# Designing a minibinder for a phosphohistidine phosphatase

The target is a phosphohistidine phosphatase, or possibly one domain of it, from unclassified Bacteroidota.

Target sequence: MKKIILVRHAKAEDTITSSDKERSLVAKGKKQAQFVAEKLKKIITPDLIITSSAFRALETAIIFATEMDYPHSKIVLNEQLYYDYDKYFLVELISNYKNIDTVFIFGHNMPISEVAYDLAVGYKKSMQKSEALGIKFNVSDWNDVLKTNGEVFINQLPQ

Starting binder: MSSSSEFSEQALIPVMALLYEFDRLFEKSGNSSGKVKKLKKKIRKLFKKGFREYEDDEDNGEKFDEFVAEILKLLQDLIFELKR

Computed backbone of the complex, before any changes:
Amino acid sequence: MKKIILVRHAKAEDTITSSDKERSLVAKGKKQAQFVAEKLKKIITPDLIITSSAFRALETAIIFATEMDYPHSKIVLNEQLYYDYDKYFLVELISNYKNIDTVFIFGHNMPISEVAYDLAVGYKKSMQKSEALGIKFNVSDWNDVLKTNGEVFINQLPQ
Amino acid sequence: MSSSSEFSEQALIPVMALLYEFDRLFEKSGNSSGKVKKLKKKIRKLFKKGFREYEDDEDNGEKFDEFVAEILKLLQDLIFELKR
């Protein structure tokens, strides 16, 4: 059983003061990310966290790691998650890691919503900020994920 | 650009983690001190300033690490005061 939890970063500043990548979470966004992470702590444990390096995605991932007792030193940054990518890129990225079954991916619209649409049967909408979408695949190898339909088993919205 | 930019971004993690821990403890404490809020903002501004200086000169990676270490000490001291 392989599990991908897609998380769209939480609410961030609307105004760019220095660069888009340095836009940080606002207080509401931090509370919403904390709420979602606290709910997920009760039902799932990350084996791997991969995030966009943009501040708002990284801050969201750090909130989840903290609440879910995941070591911050094990968070993986991937620059491509800030840009455009598809399900093929994502599955190939994940497949480079050994002995993992549950991966959390922190990213941005629209790519994260497009991957959700492509991987999850019956999920046909854009992801909200702070939304966590868990998709499970009845396979034993990451390389087989794209040959099967993913089942949504977590759809946690922010409060 | 190069792997040194990736190393700089990895240095963000412990600072952001401590800032989040501080926010949790401050909220729980019911403390409304403007001095504590201003100090947190100052630390965050110092971190962003050090990050931008490193981006301008990749040979300054050691200076960036020293800057991050100083900010981490300040944050840890602040968190300790909130836990007392």
């Amino acid at each position: 059983m392989k599990k991908i939890i897609l998380v769209r970063h939480a609410k961030a500043e609307d105004t760019i003061t220095s660069s888009d990548k340095e836009r940080s979470l606002v207080a509401k966004g931090k509370k919403q990310a904390q709420f979602v992470a606290e709910k997920l702590k009760k039902i799932i444990t990350p084996d791997l966290i991969i995030t966009s390096s943009a501040f708002r995605a990284l801050e969201t991932a750090i909130i989840f790691a903290t609440e879910m007792d995941y070591p911050h030193s094990k968070i993986v940054l991937n620059e491509q998650l800030y840009y455009d990518y598809d399900k093929y890129f994502l599955v190939e990225l994940i497949s480079n890691y050994k002995n993992i079954d549950t991966v959390f991916i922190f990213g941005h619209n629209m790519p994260i919503s497009e991957v959700a649409y492509d991987l999850a049967v019956g999920y046909k909408k854009s992801m909200q900020k702070s939304e966590a979408l868990g998709i499970k695949f009845n396979v034993s190898d990451w390389n087989d994920v794209l040959k099967t339909n993913g089942e949504v088993f977590i759809n946690q919205l922010p409060q | 650009m190069s792997s040194s930019s990736e190393f700089s971004e990895q240095a963000l993690i412990p600072v952001m983690a401590l800032l989040y821990e501080f926010d949790r403890l401050f909220e729980k404490s019911g403390n409304s001190s403007g001095k504590v809020k201003k100090l947190k903002k100052k630390i965050r501004k110092l971190f962003k300033k050090g990050f931008r200086e490193y981006e301008d000169d990749e040979d300054n990676g050691e200076k960036f690490d020293e800057f991050v270490a100083e900010i981490l000490k300040l944050l840890q001291d602040l968190i300790f005061e909130l836990k007392r």

Every structure and binding effect here is a computed estimate, not a measurement.

## 1. M16L

Problem: Binder M16, in the first helix, rests against target F55, L58, E59 and I62. Suppose M16L is introduced. What happens to binding?

Solution: Probably little change. Leucine keeps L58, E59 and I62 but loses F55, apparently an adequate hydrophobic substitute. The starting binder remains the reference, the best design so far, which only a better mutant replaces.

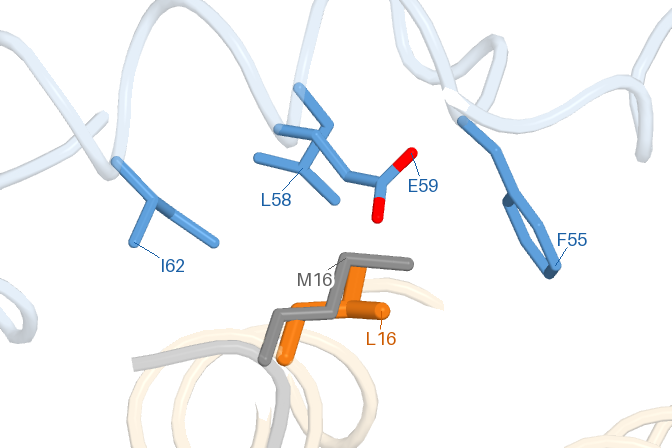
M16L with target F55, L58, E59 and I62, showing the old side chain in gray, the new in orange and the target's residues in blue. In every panel, a dashed line is a polar contact in that particular model; the description keeps to bonds found in a majority of the models.

## 2. L12E

Problem: Binder L12, a turn earlier, lies against target F55 and L58. Is L12E an upgrade?

Solution: No, a predicted downgrade. Glutamate keeps only L58, and a charge likely suits this greasy patch poorly.

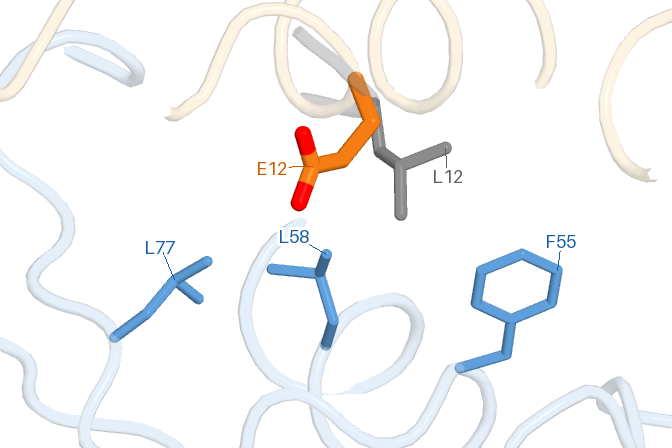
L12E with target F55, L58 and L77.

## 3. R52Q

Problem: Binder R52, in the second helix, forms a salt bridge with target E22. Should the R52Q mutant be considered a downgrade?

Solution: No, essentially a lateral move in the prediction. Glutamine only grazes E22, so the bridge seems dispensable here.

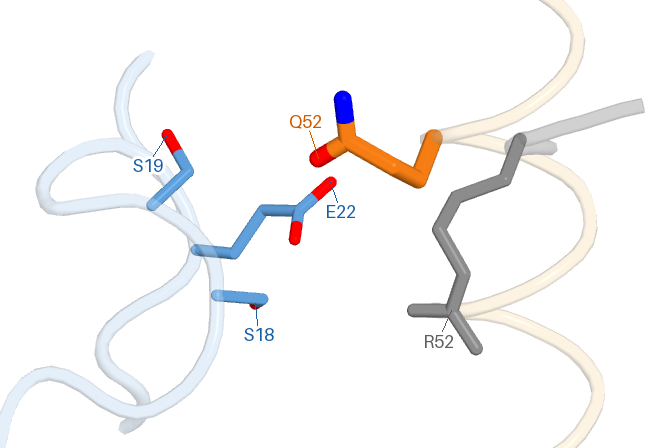
R52Q with target S18, S19 and E22.

## 4. R24Q

Problem: Binder R24, in the first helix, pairs with the charge of target E67. What would R24Q do to binding?

Solution: Probably very little. Glutamine merely brushes target Q34 and E67, suggesting that the charge is not essential.

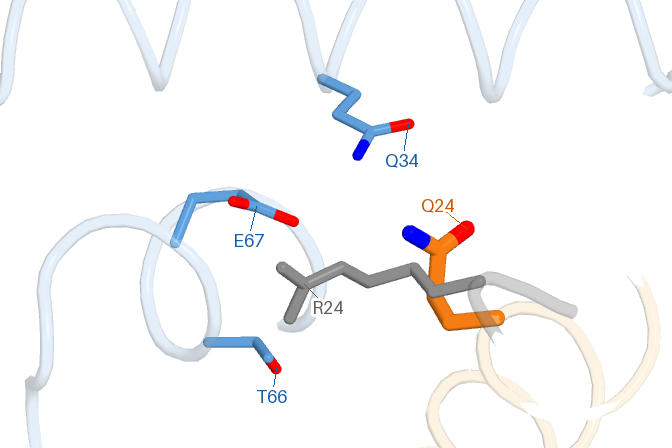
R24Q with target Q34, T66 and E67.

## 5. F51V

Problem: Binder F51, in the second helix, makes only glancing contact with target E22. Is F51V an upgrade?

Solution: Yes, a predicted upgrade, and the new reference. Valine nestles against target E22 and F55, perhaps because a smaller side chain lets the helix seat better. Binder Q10 gains a hydrogen bond to the target's I75 backbone, while binder L12 loses L58 and R52 loses its salt bridge.

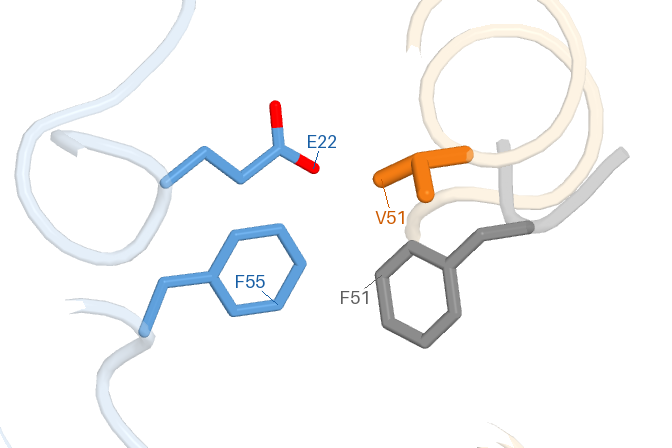
F51V with target E22 and F55.

## 6. F26Y

Problem: Binder F26, in the first helix, has no lasting contact with the target. Does F26Y count as a downgrade?

Solution: No, the model sees a lateral move. Tyrosine also stays clear of the target, which presumably leaves its hydroxyl nothing to offer.

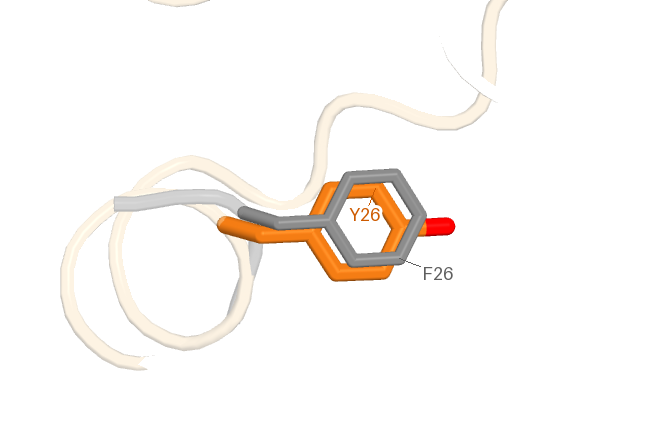
F26Y, with no target residue near enough to draw.

## 7. E55S

Problem: Binder E55, in the second helix, sits near target E22, another negative charge. Suppose we make E55S. How does binding respond?

Solution: It probably stays about the same. Serine removes the repulsion and hydrogen-bonds to E22, but that is apparently not enough.

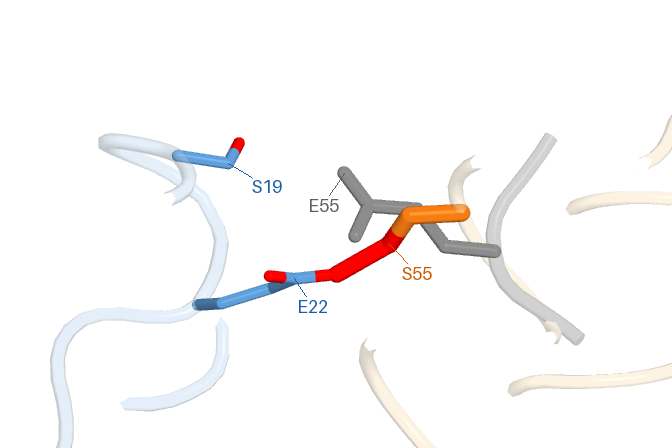
E55S with target S19 and E22.

## 8. E21Y

Problem: Binder E21, in the first helix, just grazes target T66. Is E21Y an upgrade?

Solution: No, a computed downgrade. Tyrosine finds no consistent partner. Binder Q10 loses its backbone hydrogen bond while R52 regains its bridge to target E22, but these shifts do not clearly explain the result.

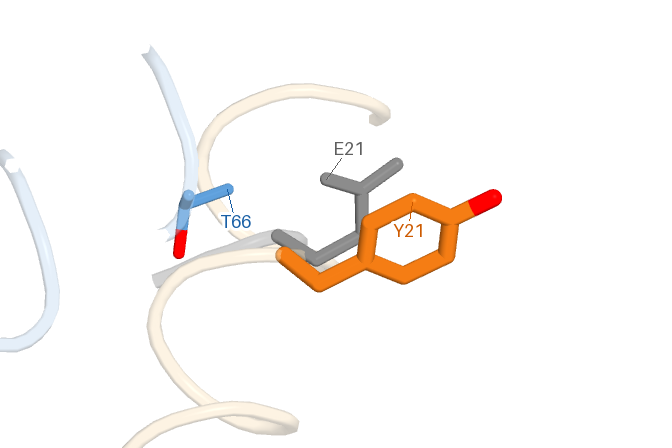
E21Y with target T66.

## 9. I13A

Problem: Binder I13, in the first helix, fits among target L58, I62, H72 and I75. Should we regard I13A as a downgrade?

Solution: Yes, a large predicted downgrade. The binder can no longer be placed reliably on the target. Alanine is probably too small to fill this mostly hydrophobic site.

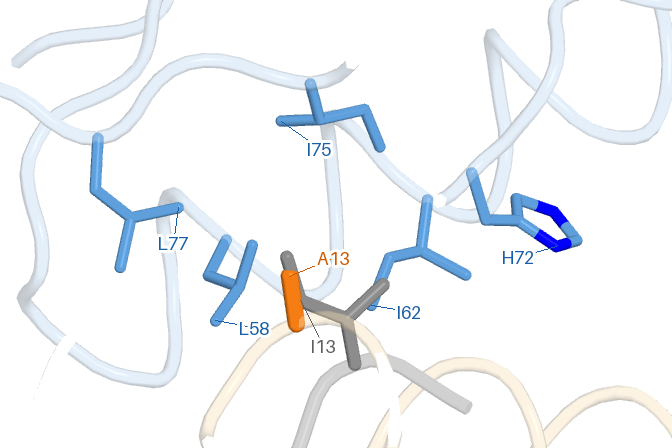
I13A with target L58, I62, H72, I75 and L77.

## 10. R24K

Problem: Binder R24 still forms its salt bridge with target E67. What happens to binding with the R24K swap?

Solution: Probably little. Lysine, also long and positive, preserves the bridge.

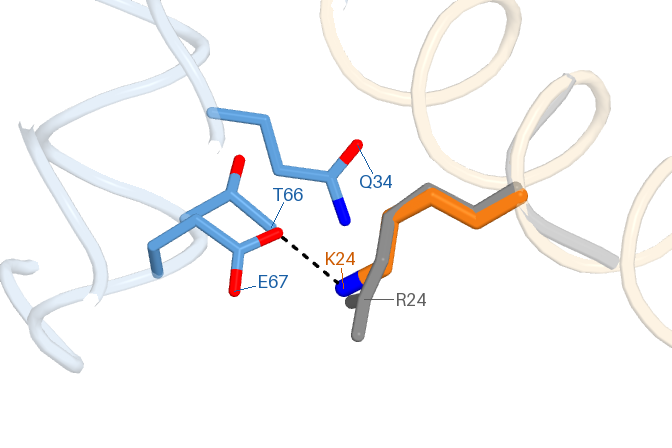
R24K with target Q34, T66 and E67.

## 11. E55R

Problem: Binder E55 still faces the negative charge of target E22. Is E55R an upgrade?

Solution: Yes, a predicted upgrade that becomes the reference. Arginine makes only slight contact with E22, while binder Q10 gains target L77 and binder K48 hydrogen-bonds to target S24. Since serine did not help, positive charge or greater reach likely matters beyond removing the repulsion.

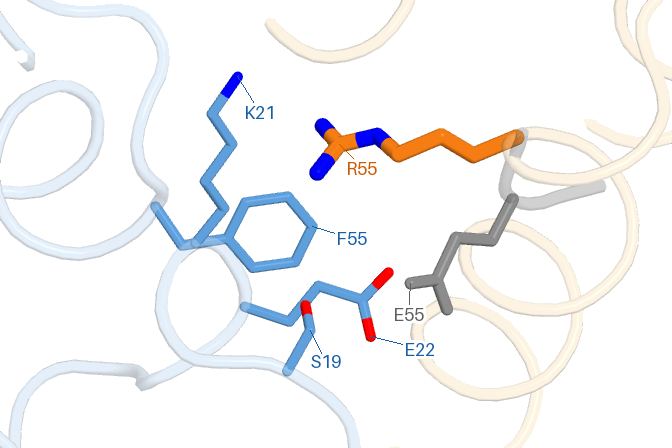
E55R with target S19, K21, E22 and F55.

## 12. R24S

Problem: Binder R24 now leans on target T66 as well as bridging to E67. Is the R24S mutant a downgrade?

Solution: Yes, according to the prediction. Serine loses hold of the target, and binder Q10 loses L77. Glutamine and lysine were tolerated in earlier references, so length may matter more than charge.

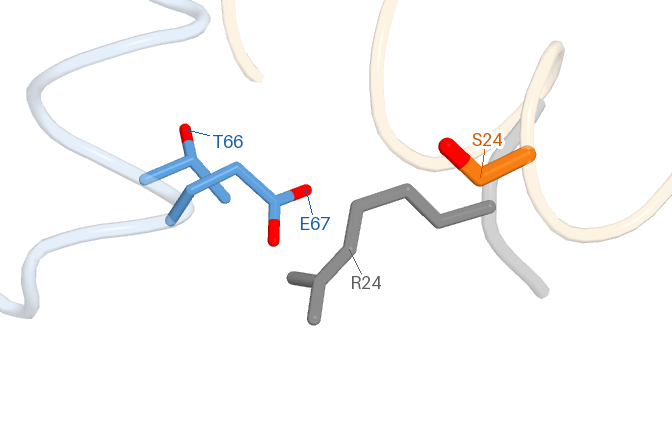
R24S with target T66 and E67.

## 13. Y20F

Problem: Binder Y20, in the first helix, lies across target I63 and T66 and hydrogen-bonds to E67. Suppose Y20F is introduced. What becomes of binding?

Solution: It probably weakens. The ring keeps I63 and T66, but the E67 bond disappears, as does binder K48's bond to target S24. The hydroxyl appears to contribute.

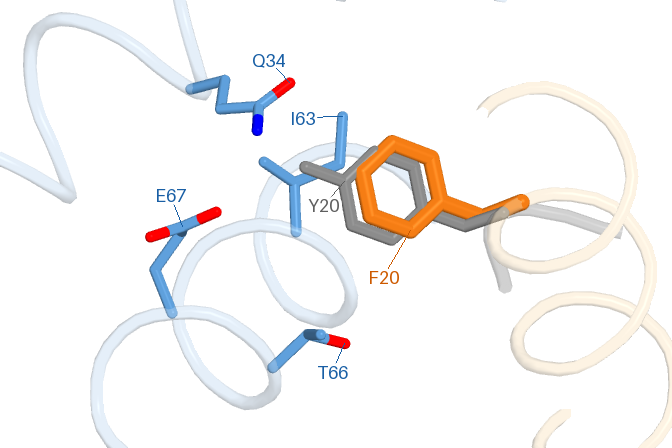
Y20F with target Q34, I63, T66 and E67.

## 14. Y20D

Problem: Binder Y20 touches target I63, T66 and E67. Is Y20D an upgrade?

Solution: No, a large predicted downgrade. Aspartate hydrogen-bonds to T66 and binder R24 picks up target Q34, but the ring's packing and the E67 bond are gone. Losing both, and adding negative charge near E67, likely explains why it fares worse than phenylalanine.

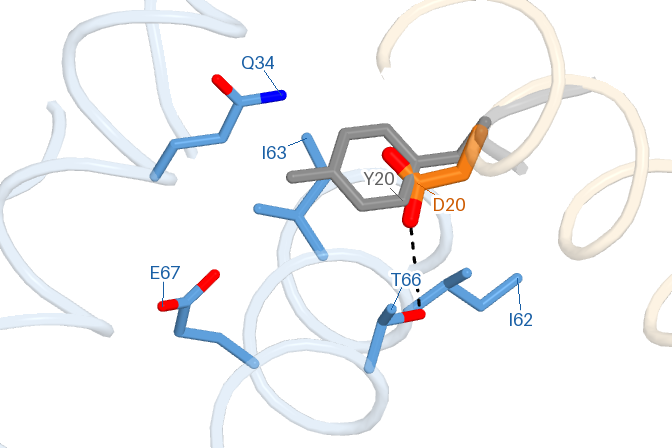
Y20D with target Q34, I62, I63, T66 and E67.

## 15. M16L

Problem: Binder M16 still contacts target F55, L58, E59 and I62. Is M16L a downgrade from the present reference?

Solution: No, a predicted upgrade, and it is carried forward. This time leucine keeps all these partners. Binder L12, K48 and R52 gain packing against target L58, E22 and S19, respectively, and binder R44 is no longer near the positive target K30. The swap was neutral before F51V and E55R, so its value seems to depend on its surroundings.

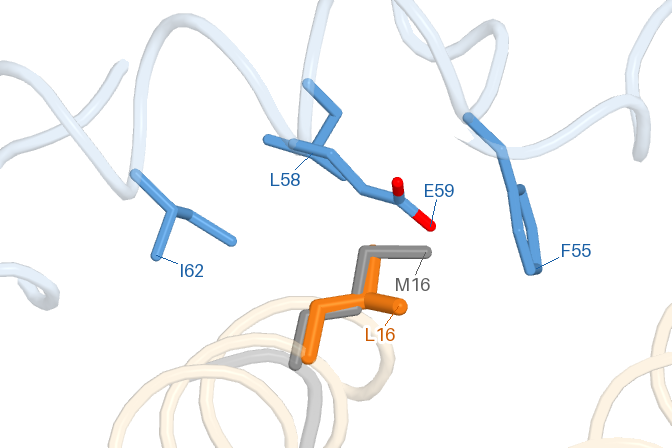
M16L with target F55, L58, E59 and I62.

## 16. I13T

Problem: Binder I13 now touches target L58, H72, I75 and L77. What would I13T do to binding?

Solution: Probably little. Threonine settles against I62 and H72. Binder Y20 gains I62 but loses its E67 bond, while binder Q10 loses L77 and L16 loses I62. Unlike alanine, threonine is branched like isoleucine, which may provide enough bulk.

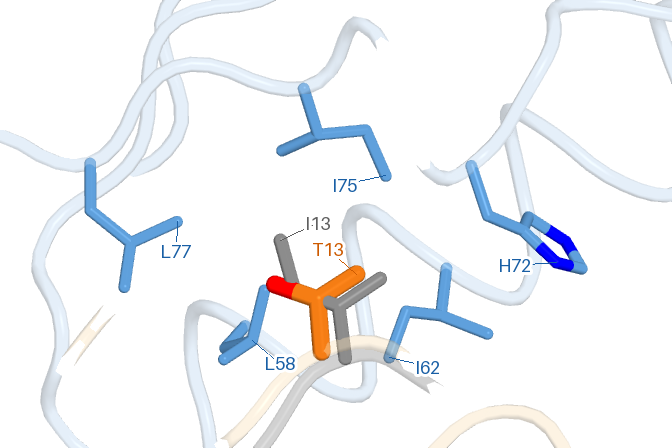
I13T with target L58, I62, H72, I75 and L77.

## 17. E9D

Problem: Binder E9, early in the first helix, hydrogen-bonds to target S53. Is E9D an upgrade?

Solution: No, a predicted downgrade. Aspartate keeps the bond and presses against S53. Binder Q10 trades L77 for the target's I75 backbone, and binder R55 loses a hydrogen bond to the target's K21 backbone. The shorter side chain may pull the binder slightly out of position.

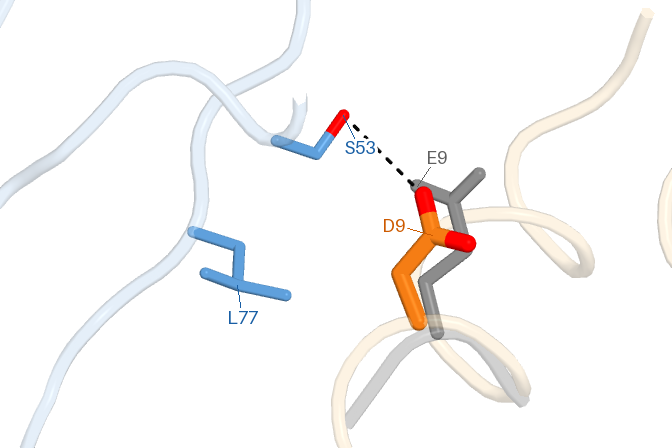
E9D with target S53 and L77.

## 18. R55T

Problem: In the present reference, binder R55 forms a salt bridge with target E22, lies along K21 and hydrogen-bonds to the backbones of K21 and S53. Should R55T be considered a downgrade?

Solution: Yes, and the predicted loss is large. Threonine offers only a hydrogen bond to E22. Binder L16 loses target F55, and binder R44 gives up target E13 and S24 and again approaches K30. Like serine, threonine probably lacks the reach and charge to replace arginine.

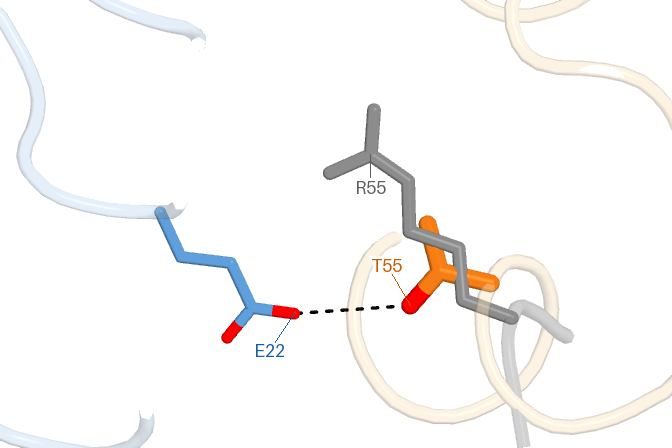
R55T with target E22, with the old binder overlaid on the new pose.

## The best design

The best design carries F51V, E55R and M16L. It is predicted to bind far better than the starting binder, with a confidently modelled interface.

Final binder: MSSSSEFSEQALIPVLALLYEFDRLFEKSGNSSGKVKKLKKKIRKLFKKGVREYRDDEDNGEKFDEFVAEILKLLQDLIFELKR

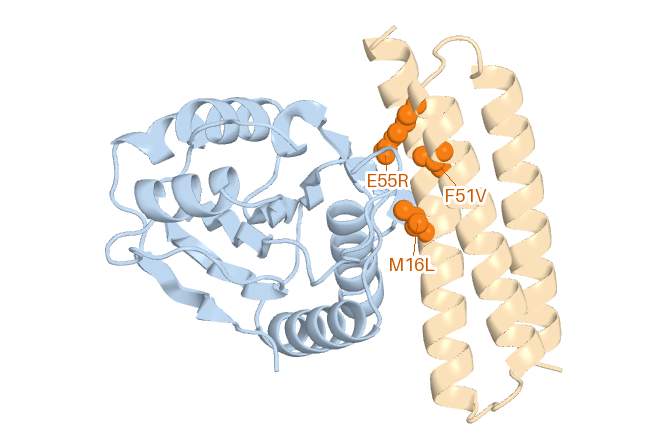
The final complex, with the target in pale blue, the binder in pale orange and the side chains that differ from the start as orange spheres.

## What this target wants

The predictions favor a largely hydrophobic face on the binder's first helix. Leucines at 12 and 16 cover target F55 and L58, and a branched residue at 13, isoleucine or threonine, sits beside target H72. Tyrosine at 20 supplies a ring for target I63 and T66 and a hydroxyl for E67. Position 24 seems to need a long polar side chain, and position 9 prefers glutamate to aspartate beside target S53.

On the second helix, the predictions favor compact valine at 51, against target E22 and F55, and arginine at 55, reaching target K21, E22 and S53. Binder R44 and K48 also form modelled salt bridges with target E13, though neither was varied.

The predictions argue against acidic residues at 12 and 20, phenylalanine at 20, alanine at 13, tyrosine at 21 and short side chains at 24 and 55. They also suggest retrying a neutral swap once the interface around it has changed.